# Mutating a helical minibinder against a bacterial DUF3052 protein

A surface that mixes carboxylates with small nonpolar groups poses a chemical problem. Burying a charge costs hydration unless a partner compensates for it, while nonpolar groups reward close packing. The site considered here, on a bacterial DUF3052 domain-containing protein, has this mixed character across its helices and loops.

Target sequence: MNSAHSPAATVERLGINKDQLILEVGFDTTDCDQALRDAITSKSGAPFLDATAQEVVDVVILWWREDDGDLVDELVDALTYLTEDGPIWLFTPKMGRSGYVEASDIQDAAPTAGMSVTTSFSVGADWSATRFVARHAGSNKKKSK

Starting binder, 63 residues: SIEDLLVELFNILIRVYQEAMREISESGENLSEKRREVREIFRQKIRILVYLIRREKERRAEQ

Predicted structure:
């Protein structure tokens, strides 16, 4: 079986490398993709940090549902943990799942949080992944077509 | 517009924050504690700018 949708293929698309420090926020065993989570930590070689960490991280992974609060506030908090040019990967439920987030809401939140969306793609059947970077980090426009 | 100006100020603040964090890393001492202190100071200022941006967006939407 050769599938571009495998957890390992997804980890490659996320750009996760060995020895990166990764902060994870919002993981829940009831709705999140544990297999993907395990593949990410297997690739990085270390467990995730959580929001109690006082460290600067290379990547933030944010599992976020429409009713988890304010997306802009979460993005701003995540940004303050990151190294220069590090990404936030936002995982949101797909259409038809509880907590589904409209793509327009994600796109609208980015500039308010001082960030740009650089890519997005499906992760398995249940999640969408959206990559955010600080606006000074790249040439991405506020909204991509 | 006022919104565009506020967003530009936010981007400047983020750049200053990241430069400060880089300088702390290069200093070689008390890195974790100093990073936490700088992060907290900037986090509060960043949240104020985000609040102002959102308020301006709401004001414009209402006419």
């Amino acid at each position: 079986m050769n599938s571009a949708h495998s957890p390992a293929a997804t980890v490659e698309r996320l750009g996760i490398n060995k020895d990166q420090l990764i902060l994870e926020v919002g993981f829940d065993t009831t709705d999140c993709d544990q297999a993907l989570r395990d593949a990410i930590t297997s690739k990085s070689g270390a467990p995730f940090l959580d929001a109690t960490a006082q460290e600067v991280v290379d990547v933030v992974i944010l599992w976020w549902r429409e009713d988890d609060g304010d997306l802009v506030d979460e993005l701003v908090d995540a940004l303050t943990y990151l190294t220069e040019d590090g990404p936030i990967w936002l995982f949101t439920p797909k259409m038809g799942r509880s907590g589904y987030v409209e793509a327009s809401d994600i796109q609208d939140a980015a500039p308010t949080a001082g960030m740009s969306v650089t890519t997005s793609f499906s992760v398995g059947a249940d999640w969408s992944a959206t990559r955010f970077v600080a606006r000074h980090a790249g040439s991405n426009k506020k909204k991509s077509k | 517009s006022i919104e565009d100006l506020l967003v530009e100020l936010f981007n400047i603040l983020i750049r200053v924050y990241q430069e400060a964090m880089r300088e702390i890393s290069e200093s070689g001492e008390n890195l974790s504690e100093k990073r936490r202190e700088v992060r907290e100071i900037f986090r509060q200022k960043i949240r104020i700018l985000v609040y102002l941006i959102r308020r301006e967006k709401e004001r414009r939407a209402e006419q």

All structures and outcomes were computed, and none has experimental support. The starting binder had no reliably predicted placement on the target. Each design was made from, and compared with, the best design so far. Mutated residues always belong to the binder.

## Ser32→Ala

The predicted effect of Ser32→Ala was positive, and this became the best design so far. The binder acquired a defined pose, with Ala32 in helix 2 resting against target Gln54. Alanine favors helices more than serine does, so it may have steadied this segment.

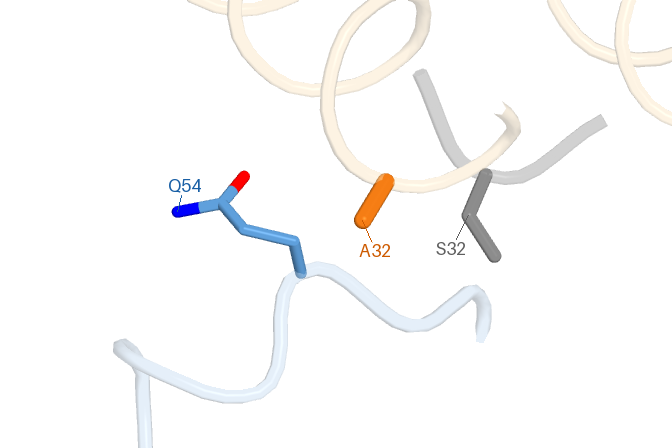
Ser32→Ala beside target Gln54, with the old side chain gray, the new one orange and target residues blue. These views use one predicted model apiece and draw its polar contacts as dashes; the description keeps to bonds found in a majority of the models.

## Arg22→Lys

Arg22→Lys left the ranking essentially unchanged and was not kept. In helix 1, Arg22 had no consistent partner, and lysine only grazed target Glu84, while binder Arg15 lost contact with target Ala137. Exchanging positive side chains at the periphery apparently mattered little.

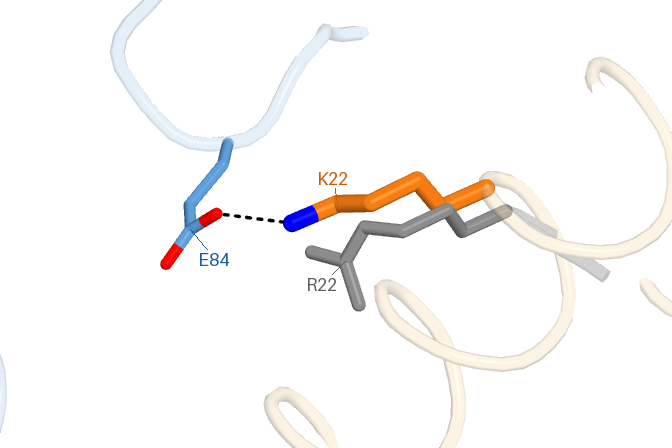
Arg22→Lys near target Glu84.

## Arg15→Trp/Arg36→Thr/Arg43→Lys/Arg54→Phe

This design ranked far lower and had no dependable pose. Arg15 had packed against target Ala137, and Arg36 against Gln54. In helix 2, Arg43 had formed a salt bridge with target Asp77, and Arg54 another with Asp70 while lying against Val72 and Thr112. Phenylalanine cannot replace an ion pair, although no single mutation could be blamed.

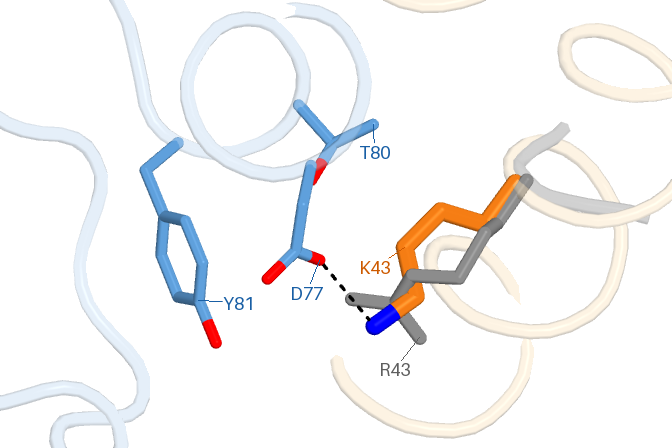
Arg43→Lys with target Asp77, Thr80 and Tyr81.

## Phe10→Tyr/Gln18→Thr/Arg22→Ser/Arg39→Lys

Together these mutations were computed to be strongly unfavorable, leaving the binder's placement uncertain. Phe10 had contacted target Ala113 and Gly114, and Gln18 had met Glu84. Arg39 had hydrogen-bonded to target Gln54 and the backbone of Glu55 and Thr80, and packed against Thr80 and Tyr81. Lysine lacks arginine's flat array of hydrogen-bond donors, which is one possible explanation.

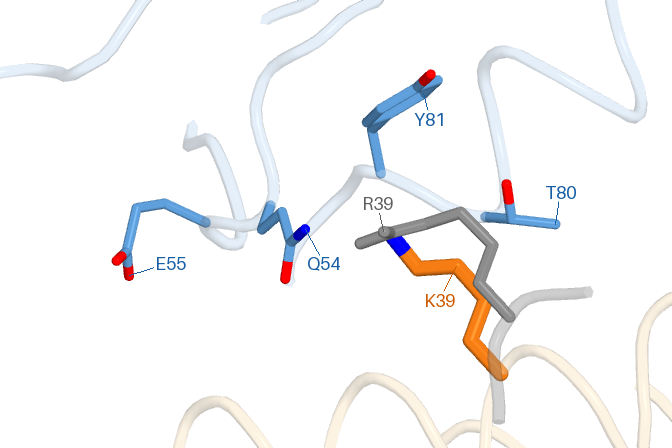
Arg39→Lys with target Gln54, Glu55, Thr80 and Tyr81.

## Arg15→Trp/Arg47→His/Ile53→Tyr/Arg54→Met

This combination was expected to hurt, and it gave no reliable pose. Arg47 had packed against target Asp73, and Ile53 had brushed Thr112. Arg15 again became a bulky ring, and Arg54 again lost the charge that paired with target Asp70. The recurrence cast suspicion on both changes without separating them.

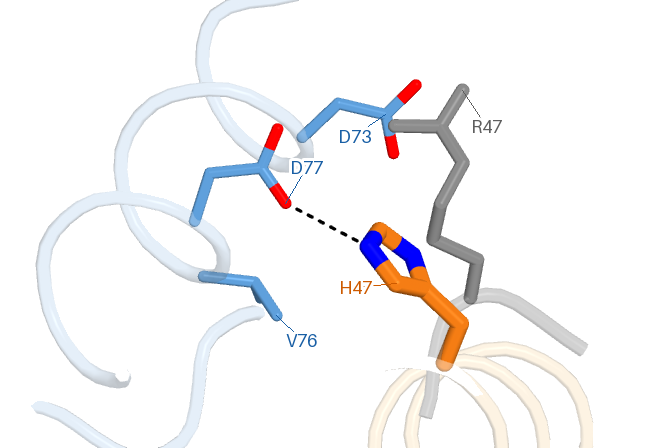
Arg47→His with target Asp73, Val76 and Asp77.

## Arg36→Ile/Arg39→Tyr/Arg47→Asn/Arg54→Leu

The predicted effect was strongly negative, with no settled pose. Helix 2 gave up arginines that had contacted target Gln54, Thr80, Asp73 and Asp70, among others. Stripping so much positive charge and hydrogen bonding from a face opposite acidic residues was a plausible collective cause.

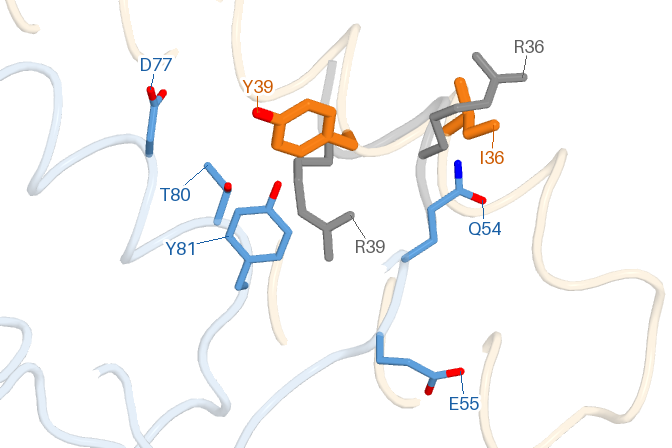
Arg39→Tyr and Arg36→Ile with target Gln54, Glu55, Asp77, Thr80 and Tyr81.

## Tyr17→Leu/Arg35→Ile

The pair ranked much lower, and the pose became uncertain. Tyr17 in helix 1 had packed against target Thr80 and hydrogen-bonded to its backbone. Arg35 had lain against target Gln54 and formed a salt bridge with Glu55. Aliphatic side chains can supply neither polar interaction, and either loss may have mattered.

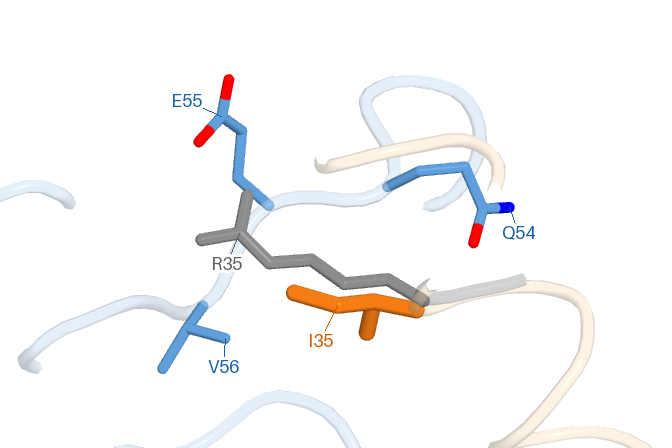
Arg35→Ile, with the variant laid onto the earlier design's pose, near target Gln54, Glu55 and Val56.

## Phe10→Leu/Arg47→Leu

These mutations were computed to be favorable, and both were carried forward. Leu47 kept arginine's contact with target Asp73 and added Val76, a natural nonpolar partner. Leu10 touched target Gly114 but not Ala113, and binder Ile14 now reached Gly114 too.

The gain came although Arg15 left target Ala137, Arg35 lost its salt bridge to Glu55, and Arg39 lost its bond to that residue's backbone. Better nonpolar fit may have outweighed these losses.

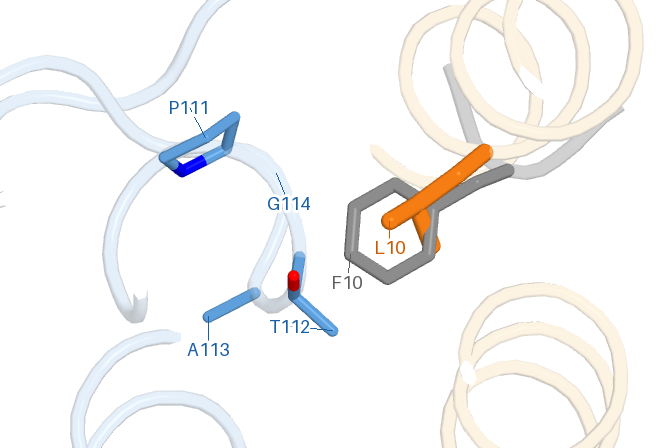
Phe10→Leu with target Pro111, Thr112, Ala113 and Gly114.

## Leu10→Phe/Ile53→Ala

This design ranked lower. The restored Phe10 regained target Ala113, but binder Ile14 lost Gly114, suggesting that the larger ring kept its neighbor away. Ala53, like isoleucine, only skimmed target Thr112. The result fitted a preference for leucine at position 10, although shortening residue 53 could also have contributed.

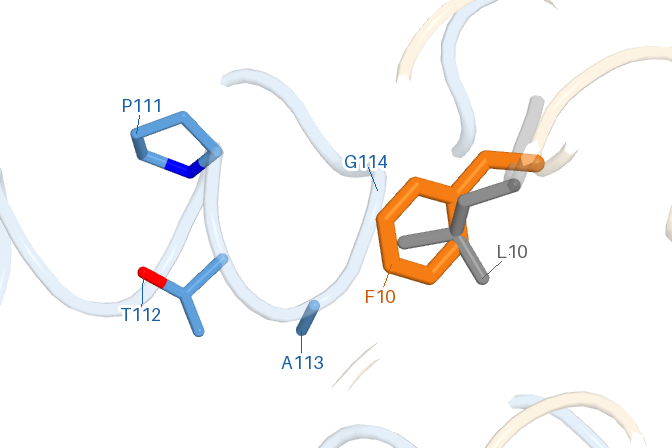
Leu10→Phe with target Pro111, Thr112, Ala113 and Gly114.

## Glu8→Asp/Ile46→Pro

Glu8→Asp/Ile46→Pro was expected to hurt badly, and no trustworthy pose remained. Glu8 had only grazed target Ala137, whereas Ile46 had packed against Val76. Proline lacks the backbone NH needed for helical hydrogen bonding, so disruption of helix 2 was the likelier cause.

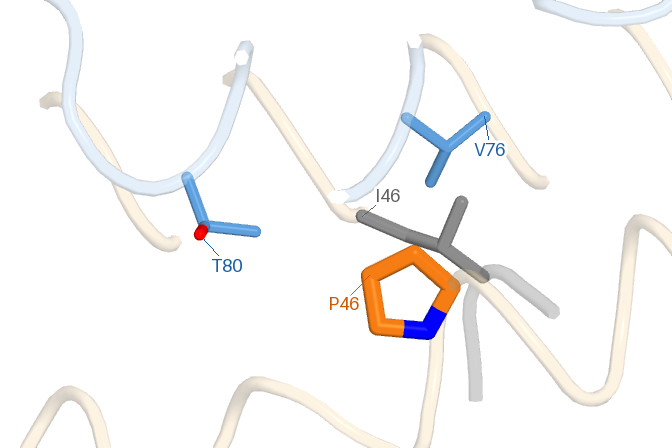
Ile46→Pro with target Val76 and Thr80.

## Arg35→Gln/Lys57→Leu

The predicted effect of this pair was negative. Arg35 had been hydrogen-bonding to the backbone of target Gln54, whereas the shorter glutamine merely brushed Val56. Position 57 stayed marginally in touch with target Thr112, so leucine apparently offered no packing in return for the lost bond and charges.

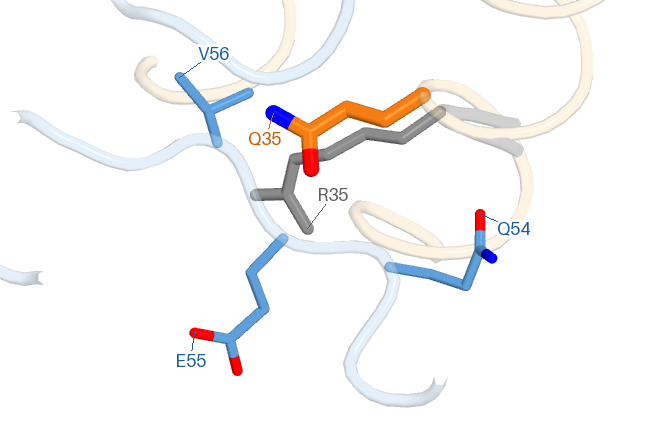
Arg35→Gln with target Gln54, Glu55 and Val56.

## Leu47→Val

On its own, Leu47→Val was computed to be unfavorable. Leucine had packed against target Asp73 and Val76, while valine made only faint contact with Val76. Nonpolar character alone seemed insufficient, probably because valine lacked the reach and is also less suited to a helix.

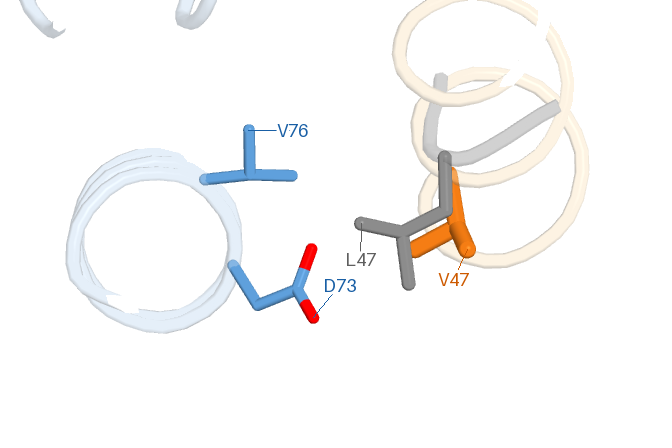
Leu47→Val with target Asp73 and Val76.

## Gln18→Glu/Arg35→His/Arg36→Asn/Arg54→Lys

These mutations ranked lower as a group. Glu18 gained a hydrogen bond to target His136 but put negative charge close to Glu84 and Asp85. His35 traded the backbone bond to target Gln54 for packing on Val56, and Asn36 stayed against Gln54. Lys54 preserved arginine's salt bridges to target Asp70 and Asp73. Repulsion at position 18 was therefore a reasonable, unproven suspect.

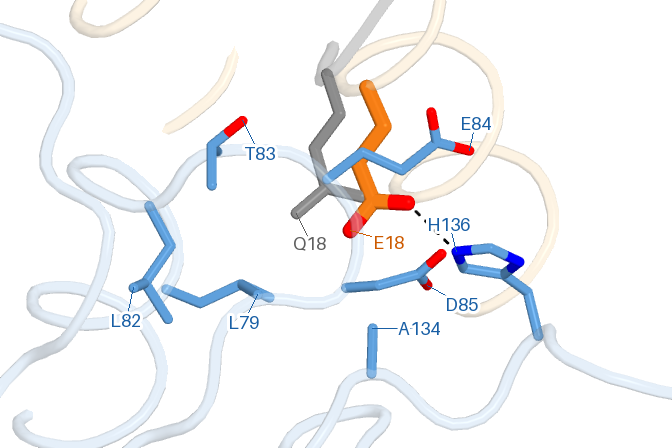
Gln18→Glu with target Leu79, Leu82, Thr83, Glu84, Asp85, Ala134 and His136.

## Arg54→Tyr

The predicted effect of this single mutation was strongly negative. The salt bridges to target Asp70 and Asp73 and the packing on Val72 disappeared, leaving tyrosine a glancing contact with Thr112. Binder Ile14 also lost target Gly114. Together with the earlier neutral replacements, this suggested that position 54 needed positive charge.

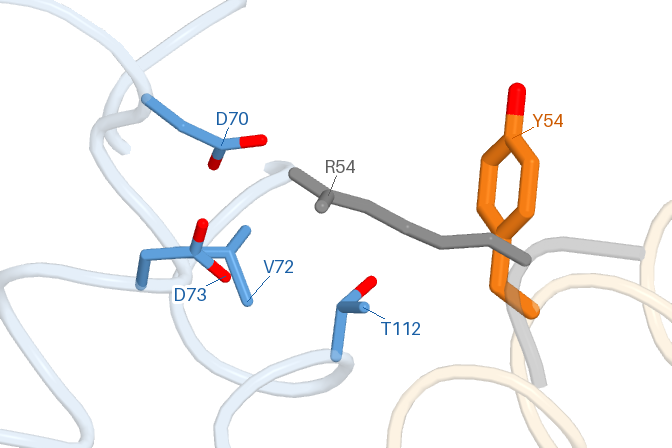
Arg54→Tyr with target Asp70, Val72, Asp73 and Thr112.

## Gln18→Phe

Gln18→Phe was expected to help and became the best design so far. Glutamine had packed only against target Glu84, whereas the ring also covered Leu79 and Thr83, probably burying nonpolar surface without adding charge. Binder Arg35 exchanged its bond to target Gln54 for packing on Val56. Binder Met21 left Val56, and Arg22 lost a salt bridge to target Glu84, yet the design still advanced.

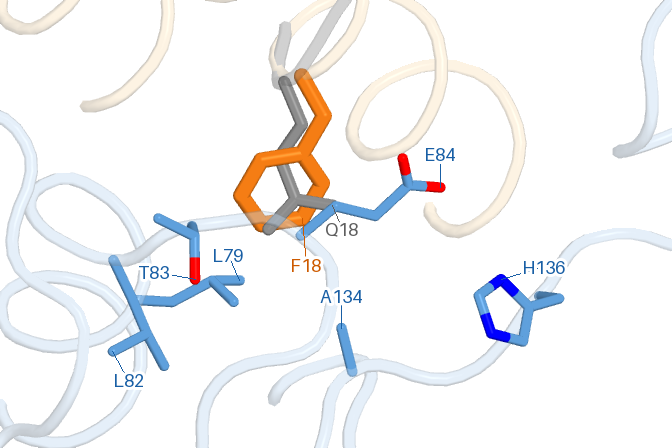
Gln18→Phe with target Leu79, Leu82, Thr83, Glu84, Ala134 and His136.

## Asn11→Glu

Asn11→Glu was computed to be neutral and was not retained. Asparagine had lightly touched target Gly114, Arg135 and Ala137. Glutamate packed against Arg135 and His136 and formed a salt bridge with Arg135, while binder Arg35 left target Val56. The new ion pair may have only repaid the cost of shedding water.

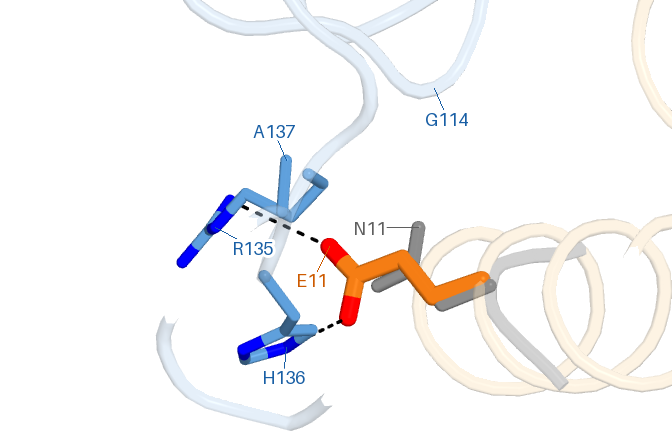
Asn11→Glu with target Gly114, Arg135, His136 and Ala137.

## Arg43→Ala

With Arg43→Ala, the design ranked lower. Arginine had formed a salt bridge with target Asp77 and packed against Thr80, which alanine hardly reached. New contacts from binder Ile12 to target Ala137 and from Arg22 to Glu84 did not compensate. Both length and charge probably mattered here.

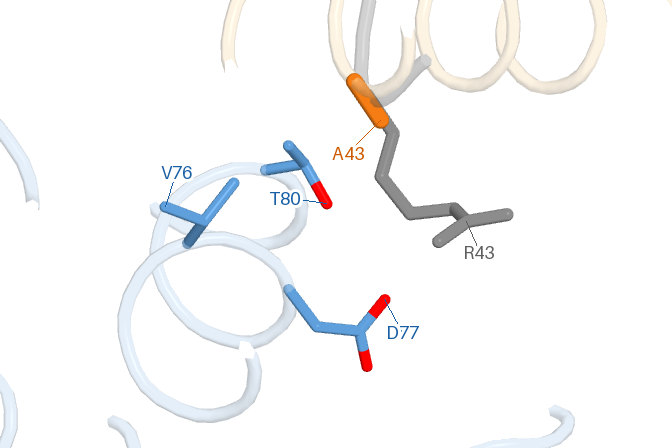
Arg43→Ala with target Val76, Asp77 and Thr80.

## Ile12→Glu/Arg15→Gly/Phe42→Tyr/Val50→Ala

The predicted effect of these mutations was positive, and all were kept. Glu12 packed against target Ala137, where isoleucine had no steady contact. Arg15 had grazed Ala137, and Gly15 grazed His136 instead. Position 42 remained without a partner, and Ala50 only brushed target Val72 and Thr112, where valine had packed against Val72.

Binder Ile14 and Phe18 both gained target His136, and Arg36 hydrogen-bonded to Gln54, although Arg35 left Val56. Smaller side chains at 15 and 50 may have let the helices settle differently, but no mutation could be credited individually.

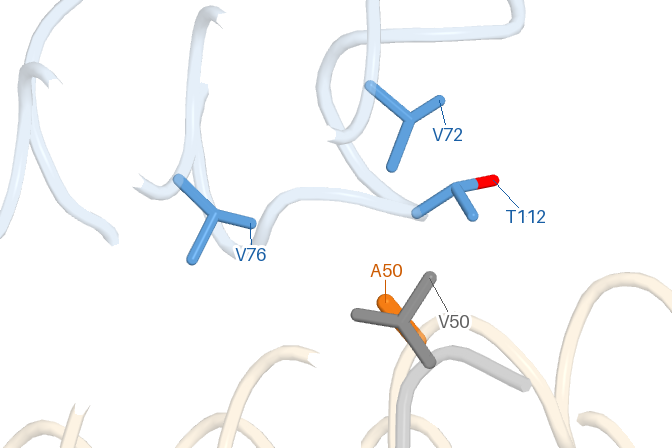
Val50→Ala with target Val72, Val76 and Thr112.

## What the predictions favor

That last design was the best overall. It ranked far higher than the start and had a confidently predicted interface, carrying Phe10→Leu/Ile12→Glu/Arg15→Gly/Gln18→Phe/Ser32→Ala/Phe42→Tyr/Arg47→Leu/Val50→Ala.

Final binder: SIEDLLVELLNELIGVYFEAMREISESGENLAEKRREVREIYRQKILILAYLIRREKERRAEQ

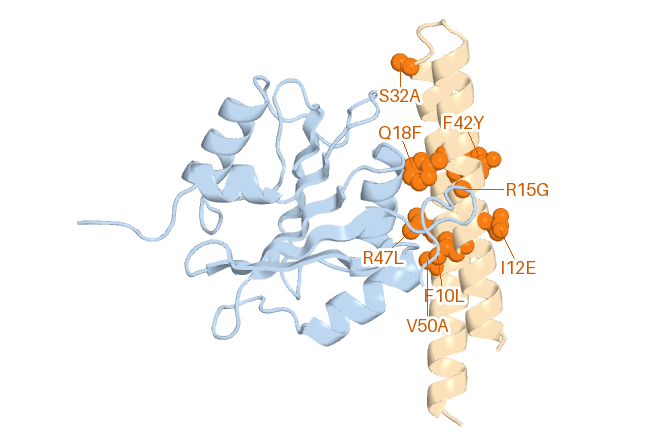
The final complex, with the target pale blue, the binder pale orange and side chains that differ from the start as orange spheres.

On helix 1, the predictions favored nonpolar packing: Leu10 and Ile14 by target Gly114, and an aromatic Phe18 against Leu79, Thr83, Glu84, Ala134 and His136. Binder Tyr17 supplied a hydrogen bond to the backbone of target Thr80, though it was never tested alone.

On helix 2, they favored long positive side chains facing the target's aspartates, with Arg43 at Asp77 and Arg54 at Asp70 and Asp73. Between them, Ile46 and Leu47 covered target Val76, and position 47 did better with leucine than with the shorter valine. Binder Arg36 at target Gln54, Arg39 at Thr80 and Tyr81, and Ile53 at Thr112 rounded out this face. Alanine at 32 was also favored, perhaps for helix stability.

The clearest changes to avoid were losing the charge at 54 and shortening 43 or 47. Combined mutations also argued, less directly, against proline within helix 2, an acid at 18, and replacing several interface arginines at once. Overall, the modelled target preferred well-fitted nonpolar side chains flanked by positive charges that reached its acidic helix and adjoining loop.